# Mutations in a nanobody designed against 16S rRNA aminocarboxypropyltransferase

The target was an archaeal 16S rRNA aminocarboxypropyltransferase, possibly represented by a single domain.

Target sequence: MRLKERALPFLVAANPVNFGKPFKLSTVEAFAAALVILRERDLAEGILAKFSWGHVFLELNREPLEEYAAAKDSTEVVAIQAEYLR

The site combined largely nonpolar loops with helices bearing aromatic, aliphatic and acidic side chains. The binder was a 119-residue nanobody with three complementarity-determining regions (CDRs).

Starting sequence: QVQLQESGGGLVQAGGSLRLSCAASERLSSFSAVGWYRQAPGKEREFVATITELGRTAYADSVKGRFTISRDNAKNTVYLQMNSLKPEDTAVYYCAAFIFLRGRYESYWGQGTQVTVSS

Modelled complex:
Amino acid sequence: MRLKERALPFLVAANPVNFGKPFKLSTVEAFAAALVILRERDLAEGILAKFSWGHVFLELNREPLEEYAAAKDSTEVVAIQAEYLR
Amino acid sequence: QVQLQESGGGLVQAGGSLRLSCAASERLSSFSAVGWYRQAPGKEREFVATITELGRTAYADSVKGRFTISRDNAKNTVYLQMNSLKPEDTAVYYCAAFIFLRGRYESYWGQGTQVTVSS
Repeated sequence: MRLKERALPFLVAANPVNFGKPFKLSTVEAFAAALVILRERDLAEGILAKFSWGHVFLELNREPLEEYAAAKDSTEVVAIQAEYLR
Repeated sequence: QVQLQESGGGLVQAGGSLRLSCAASERLSSFSAVGWYRQAPGKEREFVATITELGRTAYADSVKGRFTISRDNAKNTVYLQMNSLKPEDTAVYYCAAFIFLRGRYESYWGQGTQVTVSS
């Protein structure tokens, strides 16, 4: 089961194929997002550094990623993402 | 509300250059990103380039090294400098501006400008 892809909250893709599309993250974007949420930002930056658009992903999603990373549990993450989906 | 107007398209020979402009009705700092997309007949619209609020850029692989996106905040205008043009670059080029903020996920699109590259 690909639990991580279905567990990731609302985020916007920055990869050239799906730029600007919510939820259409590439594999590297999904891993980087998970790492940021787990408060491993340096590792997330490391894997994204291979891509010229990698820093764009972190910039476009800065606010929701910071909020998700500060959330106490998955219930709070769901509440946060609802604010972006309104 | 937000309006985007492209200009600078036209007919050019392969190997030539064009500069597209996208004038926005609001300050560019209001947008998370402003960029360019293109659509050739019978094909889906594809990403070309973007510039973010902080000035970071990204490019499609097919245009990297040939196209440069830039902006002039005083004129609320984003530019696409297209060098070394190929017939495969023939398309309608659209400017798009994106807002990715809490409670406000929006996109705005221009009417498009035709770029035709002849061999």

Initially, the binder's framework, CDR2 and CDR3 met around target Phe19. CDR2 also faced the target helix from Trp53 to Glu59, while CDR3 reached from target Phe10 to Glu67 and Tyr84. Residues are numbered sequentially along each chain, without an antibody numbering scheme. All structures and binding outcomes described here were computed rather than measured.

## Tyr105→Gln

The candidate carrying Tyr105→Gln in CDR3 ranked higher than the starting design and became the baseline, the running best on which further mutations were made. Tyrosine had rested against target Phe10, Val12 and Pro22 and hydrogen-bonded to the Gly20 backbone. Glutamine kept only the Phe10 contact, and binder Lys64 lost its hydrogen bond to target Ser52. These losses did not explain the gain.

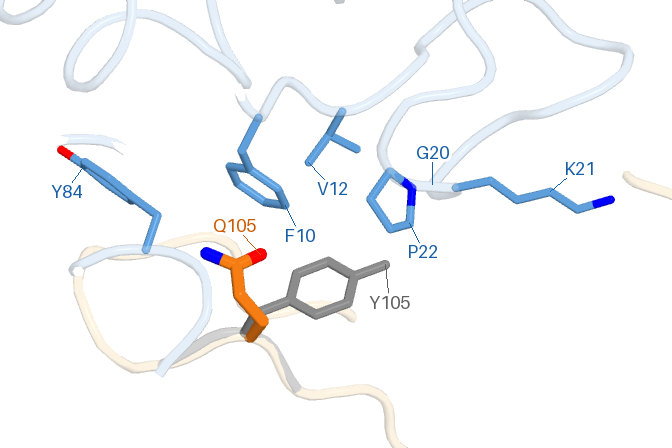
Tyr105→Gln near target Phe10, Val12, Gly20 and Pro22, with the old side chain gray, the new one orange and target residues blue. The close-ups each come from a single predicted structure, whose polar contacts are dashed; the text counts only contacts that most of the models share.

## Thr50→Ile + Thr52→Ala + Arg56→Asp

Predicted affinity decreased sharply with Thr50→Ile + Thr52→Ala + Arg56→Asp in CDR2. Binder position 50 still met target Phe19, but position 52 lost its contact with target Val56 and its hydrogen bond to Glu59. The new aspartate also placed a negative charge near Glu59. Repulsion and the missing hydroxyl may have outweighed hydrogen bonds gained elsewhere, although the effects could not be separated.

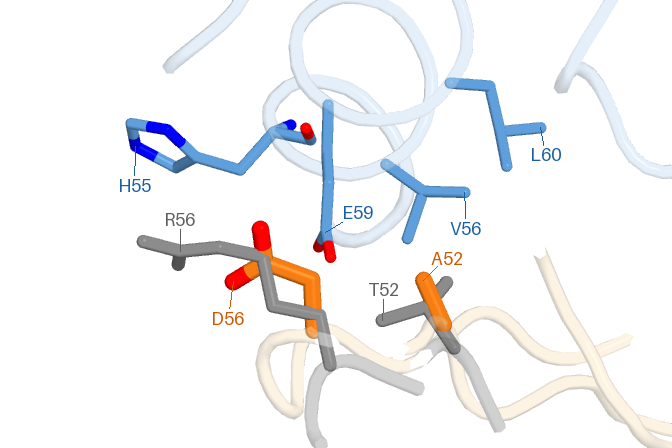
Arg56→Asp and Thr52→Ala beside target His55, Val56, Glu59 and Leu60.

## Ala58→Val

Ala58→Val in CDR2 was predicted to be helpful and joined the baseline. Alanine had touched only target Trp53, whereas valine also reached Pro16, Phe19 and Val56. Binder Arg56 gained a contact with Val56 as well. The small branched side chain probably filled a nonpolar hollow between the target's loop and helix.

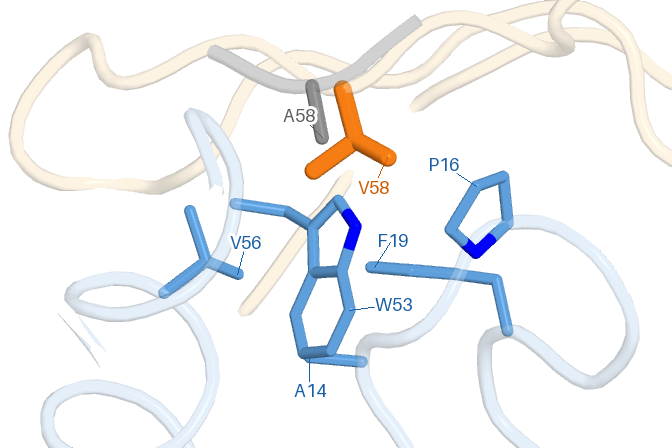
Ala58→Val among target Pro16, Phe19, Trp53 and Val56.

## Gln105→Arg

Gln105→Arg left the ranking about the same and was not kept. In this baseline, the CDR3 glutamine lay against target Phe10 and Tyr84. Arginine retained Phe10 and hydrogen-bonded to the Tyr84 backbone, apparently an even exchange.

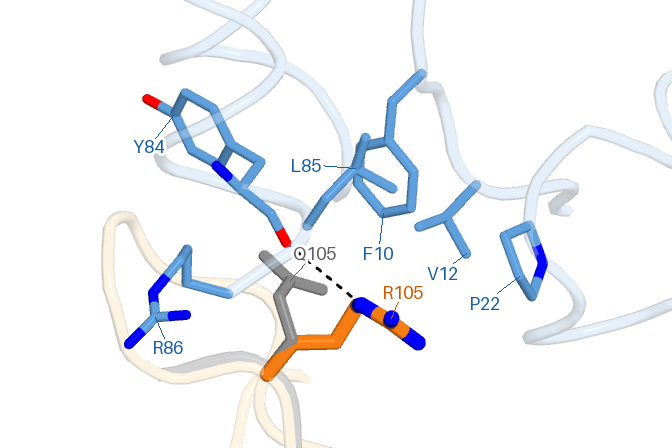
Gln105→Arg near target Phe10 and Tyr84.

## Tyr59→Phe

Tyr59→Phe in the binder's CDR2 was predicted to be harmless but offered no gain, so the baseline stood. Both rings only grazed target Pro16, suggesting that the hydroxyl contributed little to the interface.

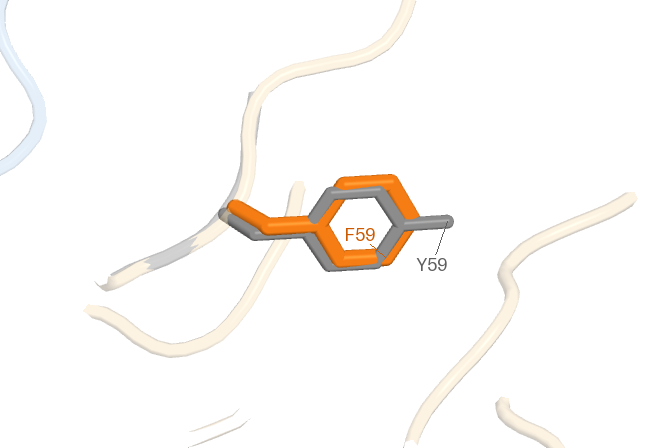
Tyr59→Phe, with no target residue close enough to be drawn.

## Ala33→Ile + Arg102→Met + Gln105→Trp

The predicted effect of Ala33→Ile + Arg102→Met + Gln105→Trp was strongly negative. In the baseline, CDR1 Ala33 touched target Phe19, CDR3 Arg102 formed a salt bridge with target Glu67, and binder Gln105 met target Phe10 and Tyr84. The candidate could not be placed reliably on the target. Lost charge and added bulk were both plausible causes.

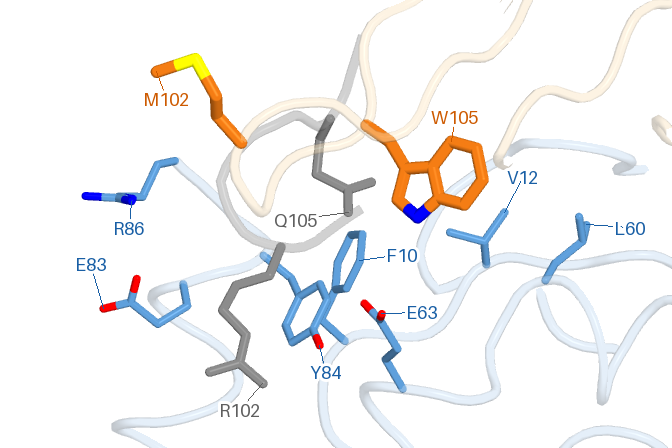
Gln105→Trp and Arg102→Met laid onto the baseline pose, near target Phe10, Glu63, Glu83 and Tyr84.

## Glu53→Asp + Leu54→Tyr + Gly103→Pro

With Glu53→Asp + Leu54→Tyr + Gly103→Pro, the candidate ranked far lower. In CDR2, Glu53 had only brushed target Glu59, while Leu54 lay against it and bonded to it through the backbone. CDR3 Gly103 had shared a backbone hydrogen bond with target Glu83. Proline restricts the backbone and lacks an amide hydrogen, so it may have disrupted that bond. However, no dependable pose emerged, and no single mutation could be blamed.

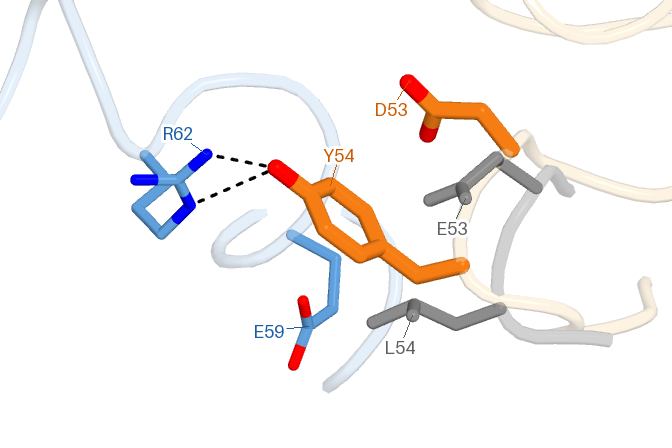
Leu54→Tyr and Glu53→Asp near target Glu59 and Arg62.

## Arg102→Gln

On its own, Arg102→Gln was predicted to be very harmful. The CDR3 arginine had paired with target Glu67 while resting against Glu83 and Tyr84. With glutamine, the binder's placement became uncertain. A shorter, neutral side chain apparently could not replace a long cation at this acidic patch, and losing arginine might also have accounted for the earlier result with Arg102→Met.

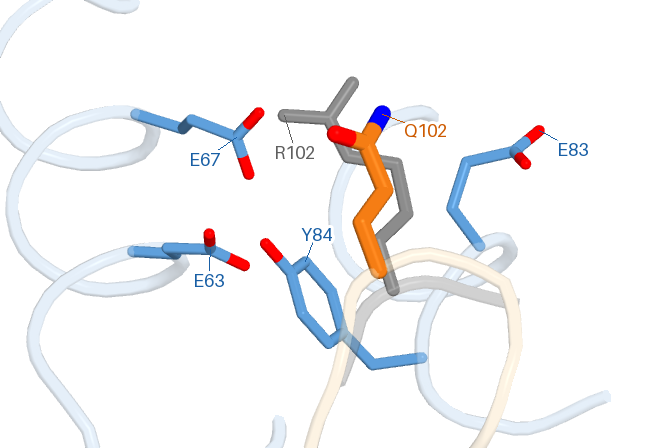
Arg102→Gln laid onto the baseline pose, beside target Glu63, Glu67, Glu83 and Tyr84.

## Val58→Trp

Val58→Trp in CDR2 caused a large decrease in predicted affinity. Tryptophan kept target Pro16 and Trp53 and reached Ser52, but gave up Phe19 and Val56. Binder Arg56 also lost contact with Val56. The indole was probably too large for the hollow that alanine had underfilled.

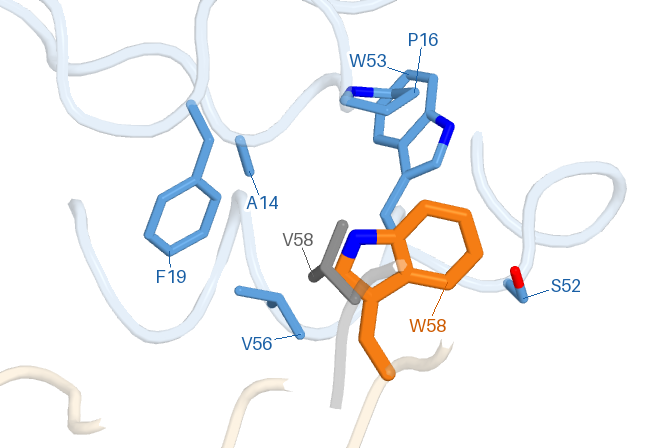
Val58→Trp among target Pro16, Phe19, Ser52, Trp53 and Val56.

## Gln105→Pro

The Gln105→Pro candidate ranked lower than the baseline. Proline remained against target Phe10 but no longer met Tyr84. Its rigid ring may have suited this part of CDR3 less well than flexible, polar glutamine or arginine.

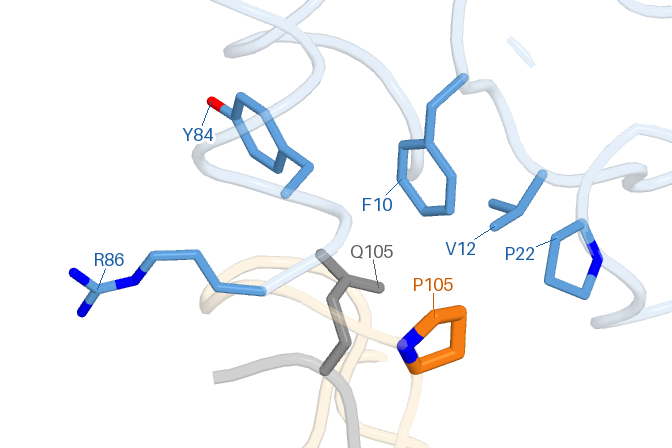
Gln105→Pro near target Phe10 and Tyr84.

## Thr50→Ile

Tested alone, Thr50→Ile had a neutral predicted effect and was not adopted. Either CDR2 side chain contacted target Phe19, which gained binder Phe100 as a neighbor and lost binder Val58. Although the baseline had since changed, this suggested that the earlier CDR2 triple mutant had suffered mainly from Thr52→Ala, Arg56→Asp or both.

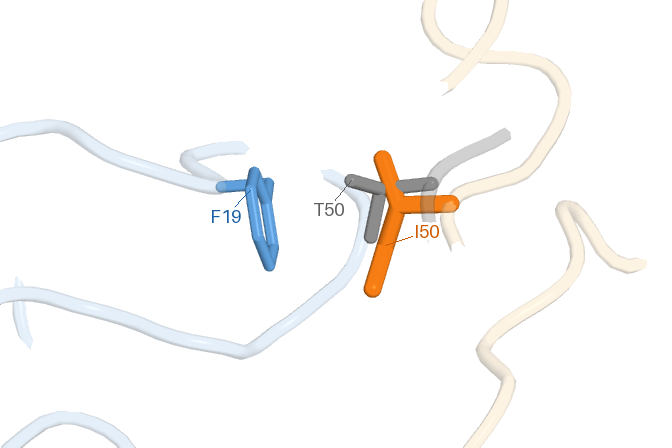
Thr50→Ile beside target Phe19.

## Arg102→Asn

Arg102→Asn in CDR3 ranked far lower. Asparagine made no consistent target contact, forfeiting the Glu67 salt bridge and the packing against Glu83 and Tyr84. The binder also shifted, separating its Phe100 from target Gly20 and breaking the backbone bond between its Gly103 and target Glu83. Arginine therefore appeared to anchor the surrounding loop.

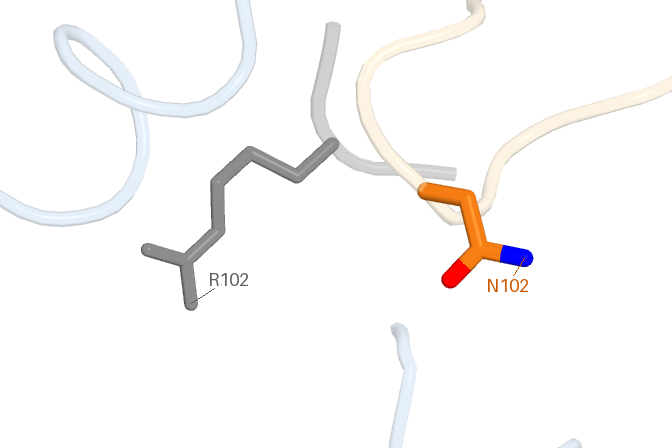
Arg102→Asn, with the earlier binder laid onto the candidate's pose and no target residue close enough to be drawn.

## Glu53→Arg

Predicted affinity was essentially unchanged by Glu53→Arg, and the baseline was retained. Reversing a negative charge near target Glu59 might have added attraction, but both CDR2 side chains made only marginal contact, probably too little for charge to matter.

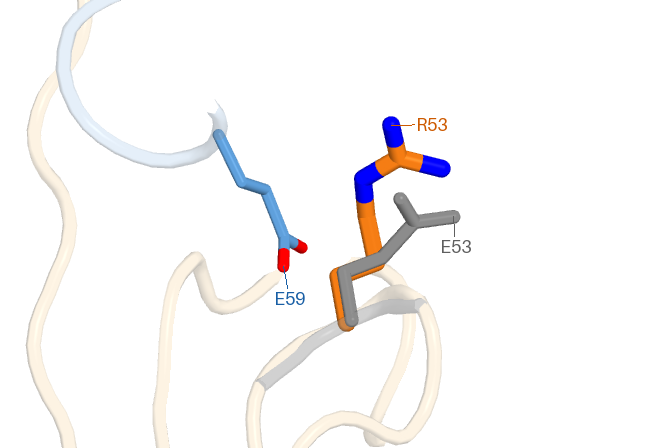
Glu53→Arg near target Glu59.

## Phe100→Met

Phe100→Met in CDR3 had a strongly negative predicted effect. Methionine preserved contacts with target Val12 and Leu60 but lost Gly20. Glycine leaves its backbone accessible to a flat ring, and a flexible chain probably covered this surface less well despite being hydrophobic.

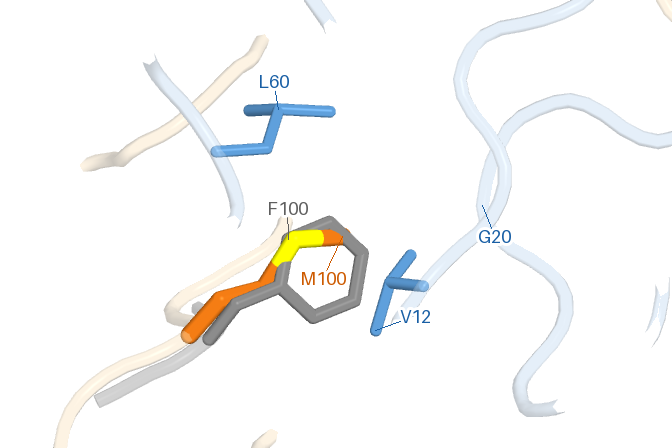
Phe100→Met among target Val12, Gly20 and Leu60.

## Ala33→Ser + Leu54→Ser + Arg56→Gly

Predicted affinity increased with Ala33→Ser + Leu54→Ser + Arg56→Gly, and all three entered the baseline. CDR1 Ser33 kept the contact with target Phe19. CDR2 Ser54 retained the backbone bond to target Glu59 and replaced leucine's packing with a side-chain hydrogen bond. Binder Gly56 gave up arginine's salt bridge to Glu59 and most of its contact with target His55 and Val56. Pairing a hydroxyl with the carboxylate may have helped, but no candidate isolated that change.

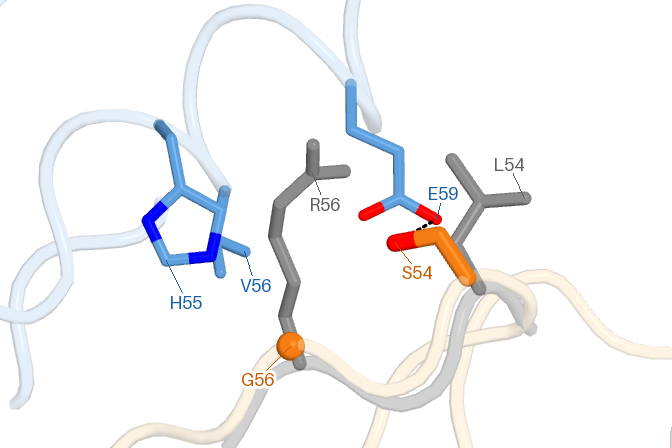
Arg56→Gly and Leu54→Ser beside target His55, Val56 and Glu59.

## Gln105→Arg, revisited

On the updated baseline, Gln105→Arg again ranked about the same and was not kept. Both CDR3 side chains contacted only target Phe10, leaving the added charge without an evident partner.

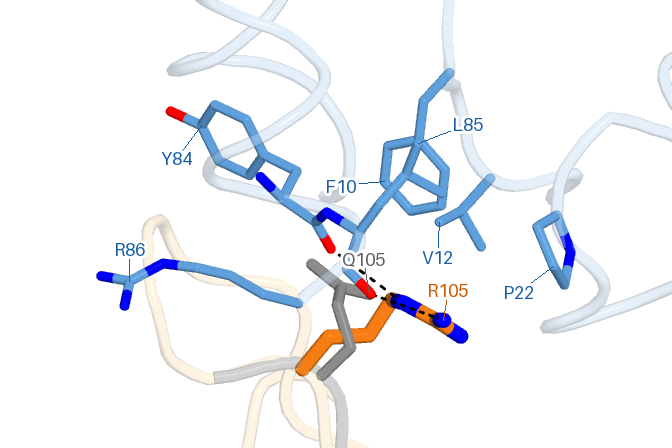
Gln105→Arg near target Phe10, Val12, Pro22 and Tyr84.

## Ala33→Ser + Leu54→Ser + Arg56→Gly + Ala58→Val + Tyr105→Gln

The best design overall carried these five mutations. It ranked far higher than the starting design, and its interface was predicted with confidence.

Final sequence: QVQLQESGGGLVQAGGSLRLSCAASERLSSFSSVGWYRQAPGKEREFVATITESGGTVYADSVKGRFTISRDNAKNTVYLQMNSLKPEDTAVYYCAAFIFLRGRQESYWGQGTQVTVSS

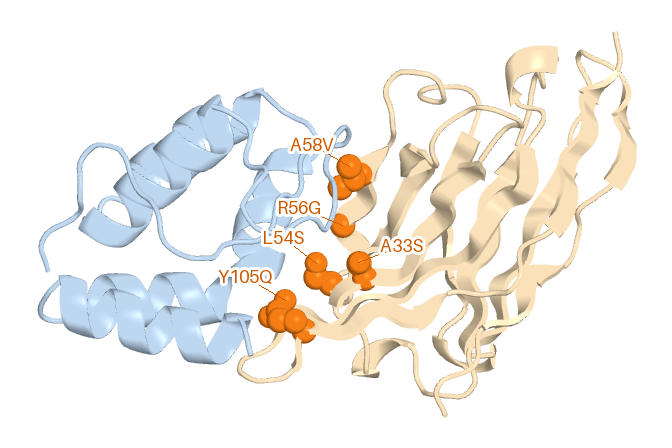
The final complex, with the target pale blue, the binder pale orange and side chains that differ from the start as orange spheres.

## What the predictions favored

In CDR3, the predictions favored a long cation, Arg102, against target Glu67, and an aromatic ring, Phe100, across target Val12, Gly20 and Leu60. Binder Gly103 supplied a backbone bond to target Glu83, and position 105 did best with glutamine or arginine.

In CDR2, a compact hydrophobe, Val58, suited the hollow beside target Trp53, while the hydroxyls of binder Thr52 and Ser54 engaged target Glu59, though neither was tested alone. Binder Ser33, Tyr37, Phe47, Thr50 and Phe98 surrounded target Phe19, but the aromatic members of this group were never varied.

The predictions argued against shorter neutral residues at binder position 102, methionine at 100, tryptophan at 58 and proline at 105. On the weaker evidence of combined mutations, they also disfavored aspartate at 56 and proline at 103.